Client: Which surface does my minibinder cover on its target, a peptidyl-prolyl cis-trans isomerase from Mesangiospermae?

Target: MAPPSNPKVYFKVSVNGVPGRFIVMELFADVAPLATENFRELCTGEKGLGVAGKPLHFLGSTFHSIIPGYMWQGGDIINGDGTGGESIYGNPFPDENLNRSHDEAGLLSMANGSANSNGSQFFIATVPAPWLDGNHVVFGKVISGLDNLVDIENTVGSRSGTPKAEVKITHCGMVERRDSRGKKL

Starting binder: DLFDLAREFARSPHTAERIEELAEKLRARGLTAERFAEVYKRLRQEGQGNAMRMLALAFPLLREEEERQ

Computed backbone of the complex, before any changes:
Amino acid sequence: MAPPSNPKVYFKVSVNGVPGRFIVMELFADVAPLATENFRELCTGEKGLGVAGKPLHFLGSTFHSIIPGYMWQGGDIINGDGTGGESIYGNPFPDENLNRSHDEAGLLSMANGSANSNGSQFFIATVPAPWLDGNHVVFGKVISGLDNLVDIENTVGSRSGTPKAEVKITHCGMVERRDSRGKKL
Amino acid sequence: DLFDLAREFARSPHTAERIEELAEKLRARGLTAERFAEVYKRLRQEGQGNAMRMLALAFPLLREEEERQ
């Protein structure tokens, strides 16, 4: 059976409750299947509650660290501050592919504090960040709407990463695909 | 060494002042991207997530000179 195309997911992001900022991301299932499936299911929320008794779902979570000229970090669905997170697998999962370079703006990469310990936290690089190569799994890319982040990063971010505004994922899910009959794929 | 320096800074609050102070010390040592990657990998292998964070926050400041952007 031919491999499926890489999934596409989206976030709608609010800034201090003001909606309207969309991003669309392609997930590199061909090179990082564990990380991409984890991220995809955290976008749909289909797994339900995790081991911690909280939704395995990015919905309502925030970008807790925003550093202008570097990256936006989020996905701490447990604590909201970078100290937590949980994968769809019930346990941290391994670094499945460290060979992809952080060589362009818009790349999605797994955030963690130790080797082979990926949970739900991720970052979106807003510049090339090749100094991180070999240490974080690159698993996707923003393919539309990166300017919705870059345009405001000096306003909402800070040098320490502490946001100056609440930046929240208010909607997330898969970008729907339809077959020739109009049915979801 | 840079490993111990990153760990030392990680034990204090991760304020902008402390990040800038670390960046100055890294700059004084002539930290390259290659040396960054070495130290970062070692910190990661040893589960030093707070030190990784401090180092990753400070290193981009070396690439920005203050009047350049």
């Amino acid at each position: 059976m031919a491999p499926p195309s890489n999934p596409k997911v989206y976030f709608k992001v609010s800034v201090n409750g003001v909606p309207g900022r969309f991003i669309v991301m392609e997930l590199f299932a061909d090179v990082a299947p564990l990380a991409t499936e984890n991220f995809r299911e955290l976008c749909t929320g289909e797994k339900g509650l995790g081991v911690a008794g909280k939704p395995l779902h990015f919905l309502g979570s925030t970008f807790h660290s925003i550093i202008p000229g570097y990256m936006w970090q989020g996905g701490d669905i447990i604590n909201g501050d970078g100290t937590g997170g949980e994968s769809i697998y019930g346990n941290p999962f391994p670094d499945e592919n460290l060979n992809r370079s952080h060589d362009e703006a818009g790349l999605l990469s797994m955030a963690n504090g130790s080797a082979n310990s990926n949970g739900s936290q991720f970052f979106i690089a807003t510049v090339p960040a090749p100094w991180l190569d070999g240490n974080h799994v690159v698993f996707g890319k923003v393919i539309s709407g990166l300017d919705n982040l870059v345009d405001i990063e000096n306003t909402v971010g800070s040098r320490s990463g502490t946001p100056k505004a609440e930046v929240k994922i208010t909607h997330c899910g898969m970008v729907e695909r339809r077959d020739s009959r109009g049915k979801k794929l | 060494d840079l490993f111990d320096l990153a760990r030392e800074f990680a034990r204090s609050p991760h304020t902008a002042e402390r990040i800038e102070e670390l960046a100055e010390k890294l700059r004084a040592r002539g930290l390259t991207a290659e040396r960054f990657a070495e130290v970062y990998k070692r910190l990661r292998q040893e589960g030093q997530g707070n030190a990784m964070r401090m180092l990753a926050l400070a290193f981009p400041l070396l690439r920005e000179e203050e009047e350049r952007q």

Consultant: Mostly loops, around target residues G113, N135 and R159, along with W131 in a helix and I67 in a strand. The binder meets them with helices 2, 3 and 4. Every structure and binding effect here is computed, and none is measured.

Client: What does A16S+M52T do to the binder?

Consultant: A16 rests against target R159, and M52 against target G113. Predicted affinity decreases sharply. S16 only grazes R159, T52 has no lasting contact, and binder R44 loses its links to target D95 and A115 while bonding to N112's backbone. Threonine may be too short, though either replacement could be responsible.

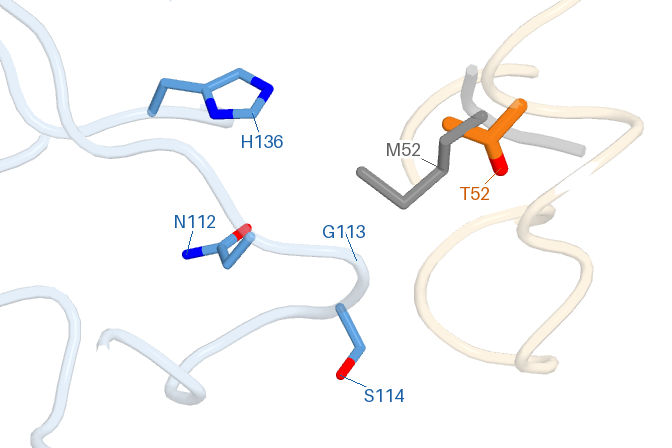
M52T near target N112, G113, S114 and H136, with the old side chain gray, the new one orange and target residues blue. Here and below, any dashes link polar atoms that lie close in one sampled model; a bond that most other predictions lack is treated as absent in the text.

Client: And K41R+A56S?

Consultant: K41 brushes target N135, and A56 target Y70. Predicted affinity is essentially unchanged. R41 stays peripheral and S56 settles against Y70, apparently adding little. The starting design remains the running best.

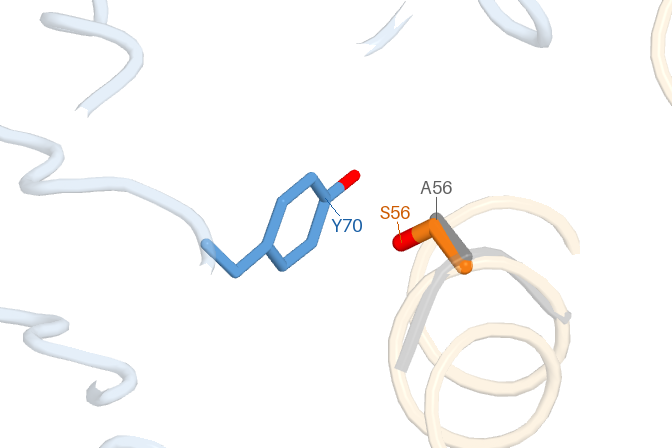
A56S beside target Y70.

Client: What about A37Q+N50P?

Consultant: A37, in helix 3, grazes target N135, while N50, in helix 4, has no stable partner. This candidate outperforms in silico and becomes the running best. Q37 hydrogen-bonds to target P130's backbone and lies against W131, and binder F36 gains target L132. Glutamine's reach may help, or P50, still without a partner, may stiffen the start of its helix.

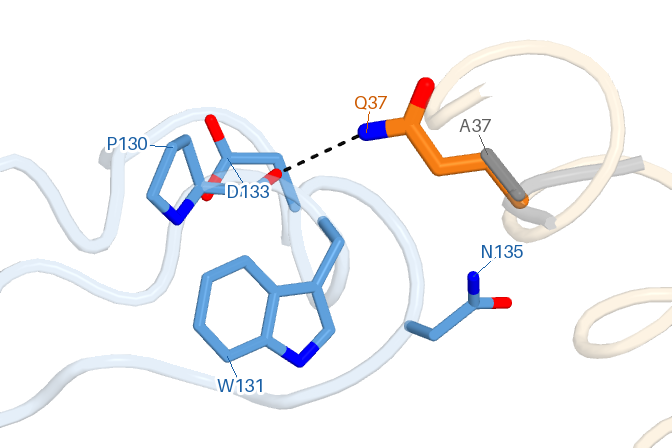
A37Q with target P130, W131, D133 and N135.

Client: Building on that, M52D+L61D?

Consultant: M52 meets target G113 and L61 meets target R159, both from helix 4. Predicted affinity decreases steeply. No reliable bound arrangement emerges, so contacts cannot be read. Burying two charges in place of hydrophobic side chains is plausibly costly.

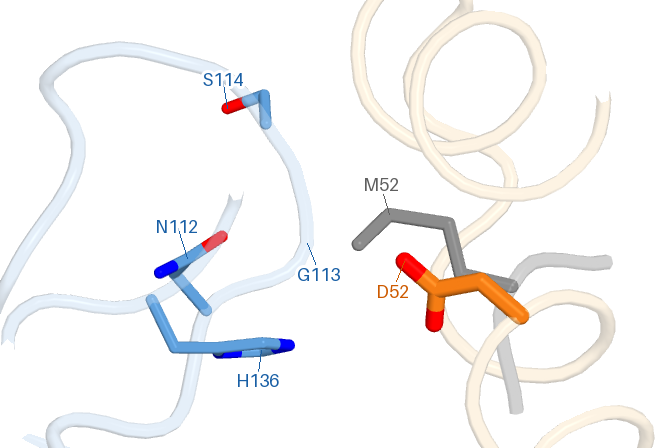
M52D overlaid on the earlier design's pose, near target N112, G113, S114 and H136.

Client: How does A16L+R63S fare?

Consultant: A16, in helix 2, touches target R159, and R63 lies against target W131. The pair underperforms badly in silico. L16 keeps R159, but binder L61 loses it, and S63 has no lasting contact. The larger leucine may displace L61, although the serine could also contribute.

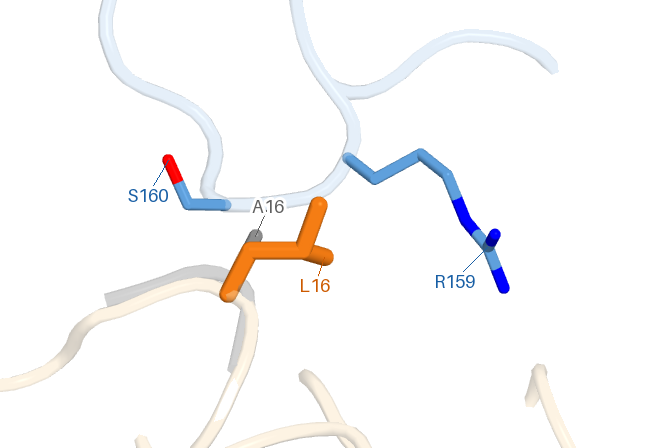
A16L beside target R159 and S160.

Client: And F36M+Q48L?

Consultant: F36 sits against target W131 and L132, while Q48, in a loop, skims target G113. Predicted affinity decreases greatly. M36 keeps only W131, and L48 remains marginal. Binder Q37 gains a bond to target D133, but binder A16 loses target R159 and binder R44 its backbone bond to target A115. An aromatic ring may fit position 36 better.

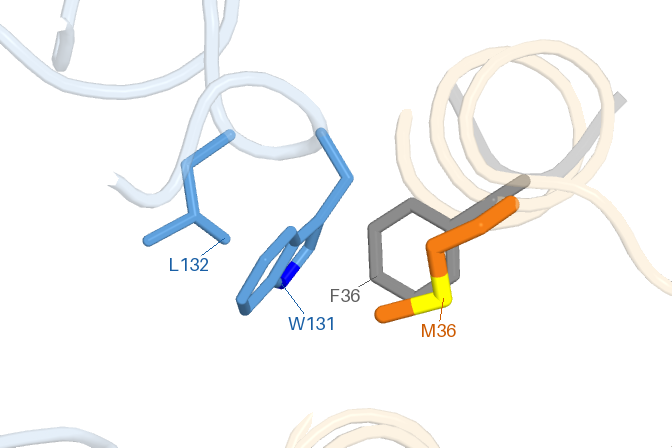
F36M beside target W131 and L132.

Client: What happens with E20L+M52W?

Consultant: E20 forms a salt bridge with target R159, and M52 touches target G113. This candidate underperforms severely in silico, with no trustworthy placement on the target. Leucine cannot pair with a charge and tryptophan may be too bulky for that loop, but both explanations are conjecture.

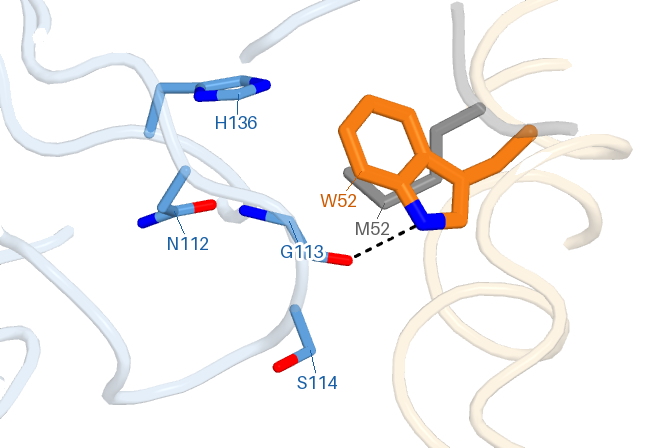
M52W near target N112, G113, S114 and H136.

Client: And E20D+G49T?

Consultant: E20 pairs with target R159, and G49 bonds backbone to backbone with target G113. There is a large decrease in predicted affinity. D20 keeps the salt bridge, and T49 both touches and hydrogen-bonds to G113, so the contacts don't explain it. Such a close backbone approach may favor glycine.

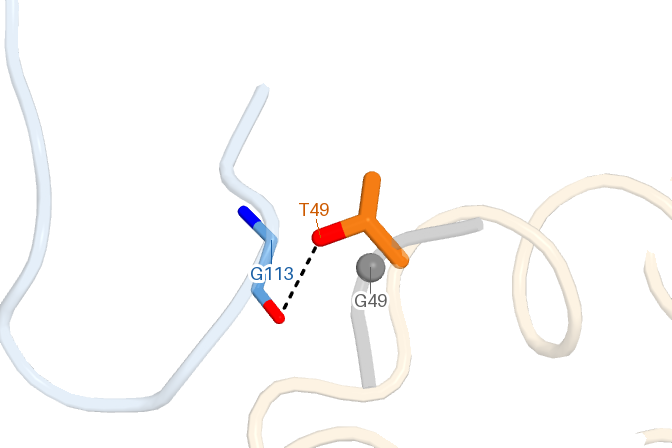
G49T beside target G113.

Client: What about K41R+P60V?

Consultant: K41 brushes target N135, and P60, in helix 4, rests on target W131. Predicted affinity increases, and both replacements enter the running best. R41 stays peripheral, while V60 touches target Y70 as well as W131. Binder L57 also reaches Y70 and binder R53 bonds to target S65, though binder F36 loses target L132. Valine restores the backbone NH that proline lacks, possibly regularizing the helix, but its effect isn't isolated.

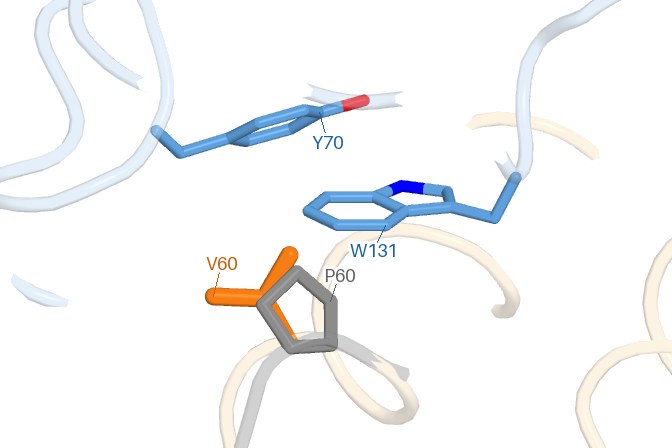
P60V with target Y70 and W131.

Client: From there, R41Q+L57I?

Consultant: R41 skims target N135, and L57 lies across target I67 and Y70. Predicted affinity holds about level, so the running best stays. Q41 is equally marginal and I57 keeps only I67, suggesting that this Y70 contact is dispensable.

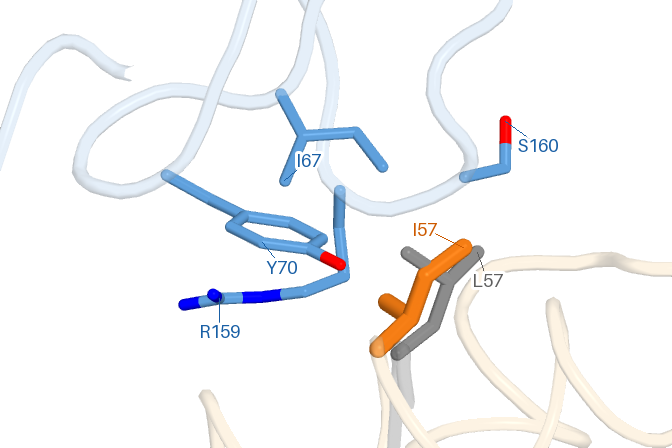
L57I among target I67, Y70, R159 and S160.

Client: How about F36L+A56E?

Consultant: F36 contacts target W131, and A56 just reaches target Y70. The candidate underperforms in silico. L36 retains W131, while E56 hydrogen-bonds to Y70 and touches both rings. Elsewhere contacts shift: binder Q37 loses its bond to target P130, and binder R53 trades target S160 for Q73. Losing the phenyl ring or partly burying a charge may outweigh the new contacts.

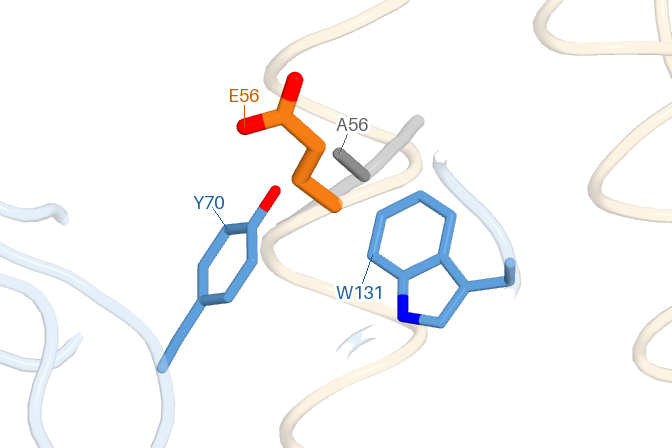
A56E with target Y70 and W131.

Client: And Y40N+R63F?

Consultant: Y40, in helix 3, nestles against target L132, N135 and H136, hydrogen-bonding to the histidine. Binder R63 touches target W131. Predicted affinity decreases sharply. F63 keeps W131, but N40 only grazes N135, and binder A16 loses target R159. Asparagine is probably too short to fill tyrosine's space, though F63 may share the blame.

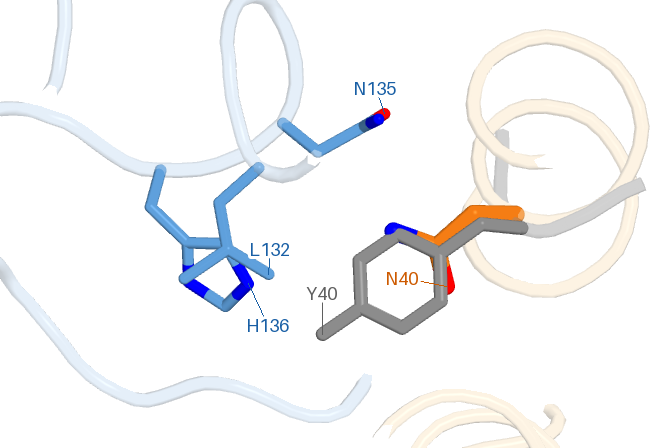
Y40N with target L132, N135 and H136.

Client: What does M52H+L61Y do?

Consultant: M52 lies against target G113, and L61 against target R159. Predicted affinity decreases. Both rings keep those partners, yet binder R44 gives up target D95 and side-chain contact with A115, bonding to N112's backbone. A similar shift accompanies M52T, so methionine may help position R44.

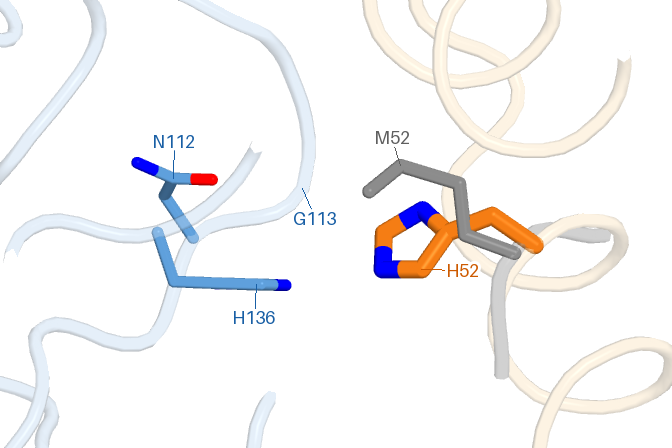
M52H near target N112, G113 and H136.

Client: And R41K+R63E?

Consultant: R41 grazes target N135, and R63 leans on target W131. The result is roughly a tie in silico, and neither replacement is kept. K41 stays marginal and E63 leaves W131, while binder A56 gains target Y70. The contact from position 63 therefore seems optional, which casts suspicion on A16L in the earlier A16L+R63S.

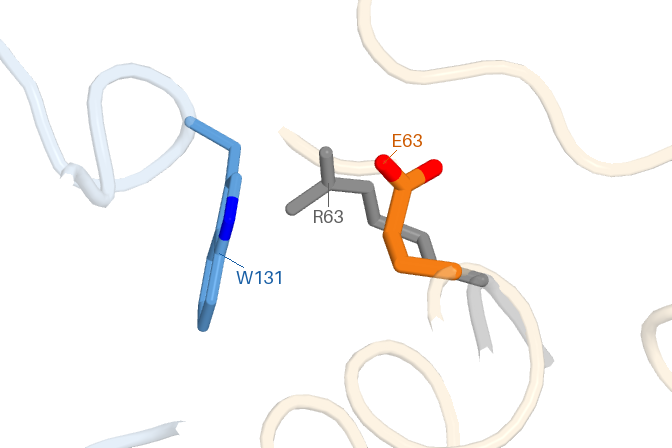
R63E beside target W131.

Client: What about Q37P+F59Y?

Consultant: Q37 bonds to target P130's backbone, and both Q37 and F59 touch target W131. Predicted affinity hardly moves, leaving the running best in place. P37 loses the bond, Y59 keeps W131, and binder A56 gains target Y70. Either glutamine's bond matters little or the other changes compensate.

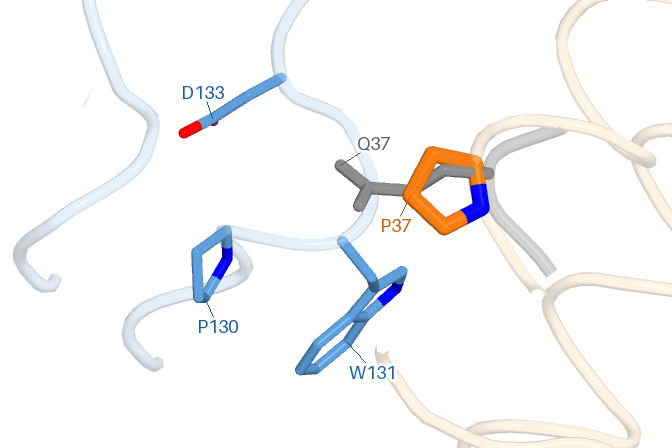
Q37P with target P130, W131 and D133.

Client: And Q37K+L57W?

Consultant: Q37 engages target P130 and W131, and L57 covers target I67 and Y70. This pair underperforms in silico. K37 keeps only W131. W57 retains both partners, but binder R53 loses its bonds to target S65 and S160, perhaps crowded by the large ring one helical turn away.

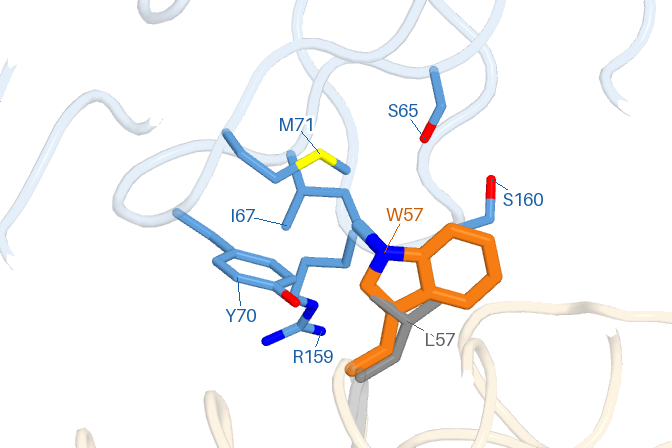
L57W among target S65, I67, Y70, M71, R159 and S160.

Client: Which design is best overall?

Consultant: The one carrying A37Q+K41R+N50P+P60V. It far outperforms the start in silico, with a confidently predicted interface.

Final binder: DLFDLAREFARSPHTAERIEELAEKLRARGLTAERFQEVYRRLRQEGQGPAMRMLALAFVLLREEEERQ

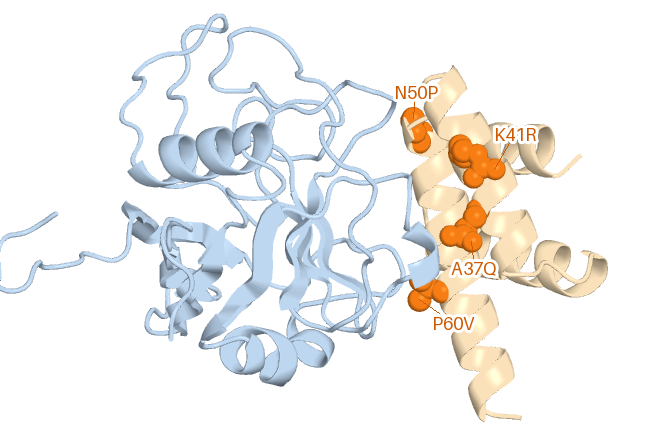
The whole final complex, with the target pale blue, the binder pale orange and side chains that differ from the start as orange spheres.

Client: So what does this target want from a binder?

Consultant: Because replacements come in pairs, single-position preferences are inferences. On binder helix 3, the predictions favor aromatic F36 against target W131, a tyrosine at 40 reaching target H136, and a long, positive R44 paired with target D95. At target G113, they favor binder G49 for its small size and binder M52 for its flexible, nonpolar chain.

Further along helix 4, they favor moderate hydrophobic side chains at 57 and 60 over target I67, Y70 and W131, leaving binder R53 room to bond to target S65 and S160. Around target R159, they favor a small binder A16, nonpolar L61 and a nearby acid, which is E20 at the start and E64 in the final model.

Binder positions 41, 59 and 63 tolerate some variation, as does 37, where glutamine reaches target P130. The predictions argue against short, charged or aromatic replacements at 52, shrinking 36 or 40, and adding bulk at 16, 49 or 57. They favor new contacts that leave the hydrogen bonds to the target's loops largely intact.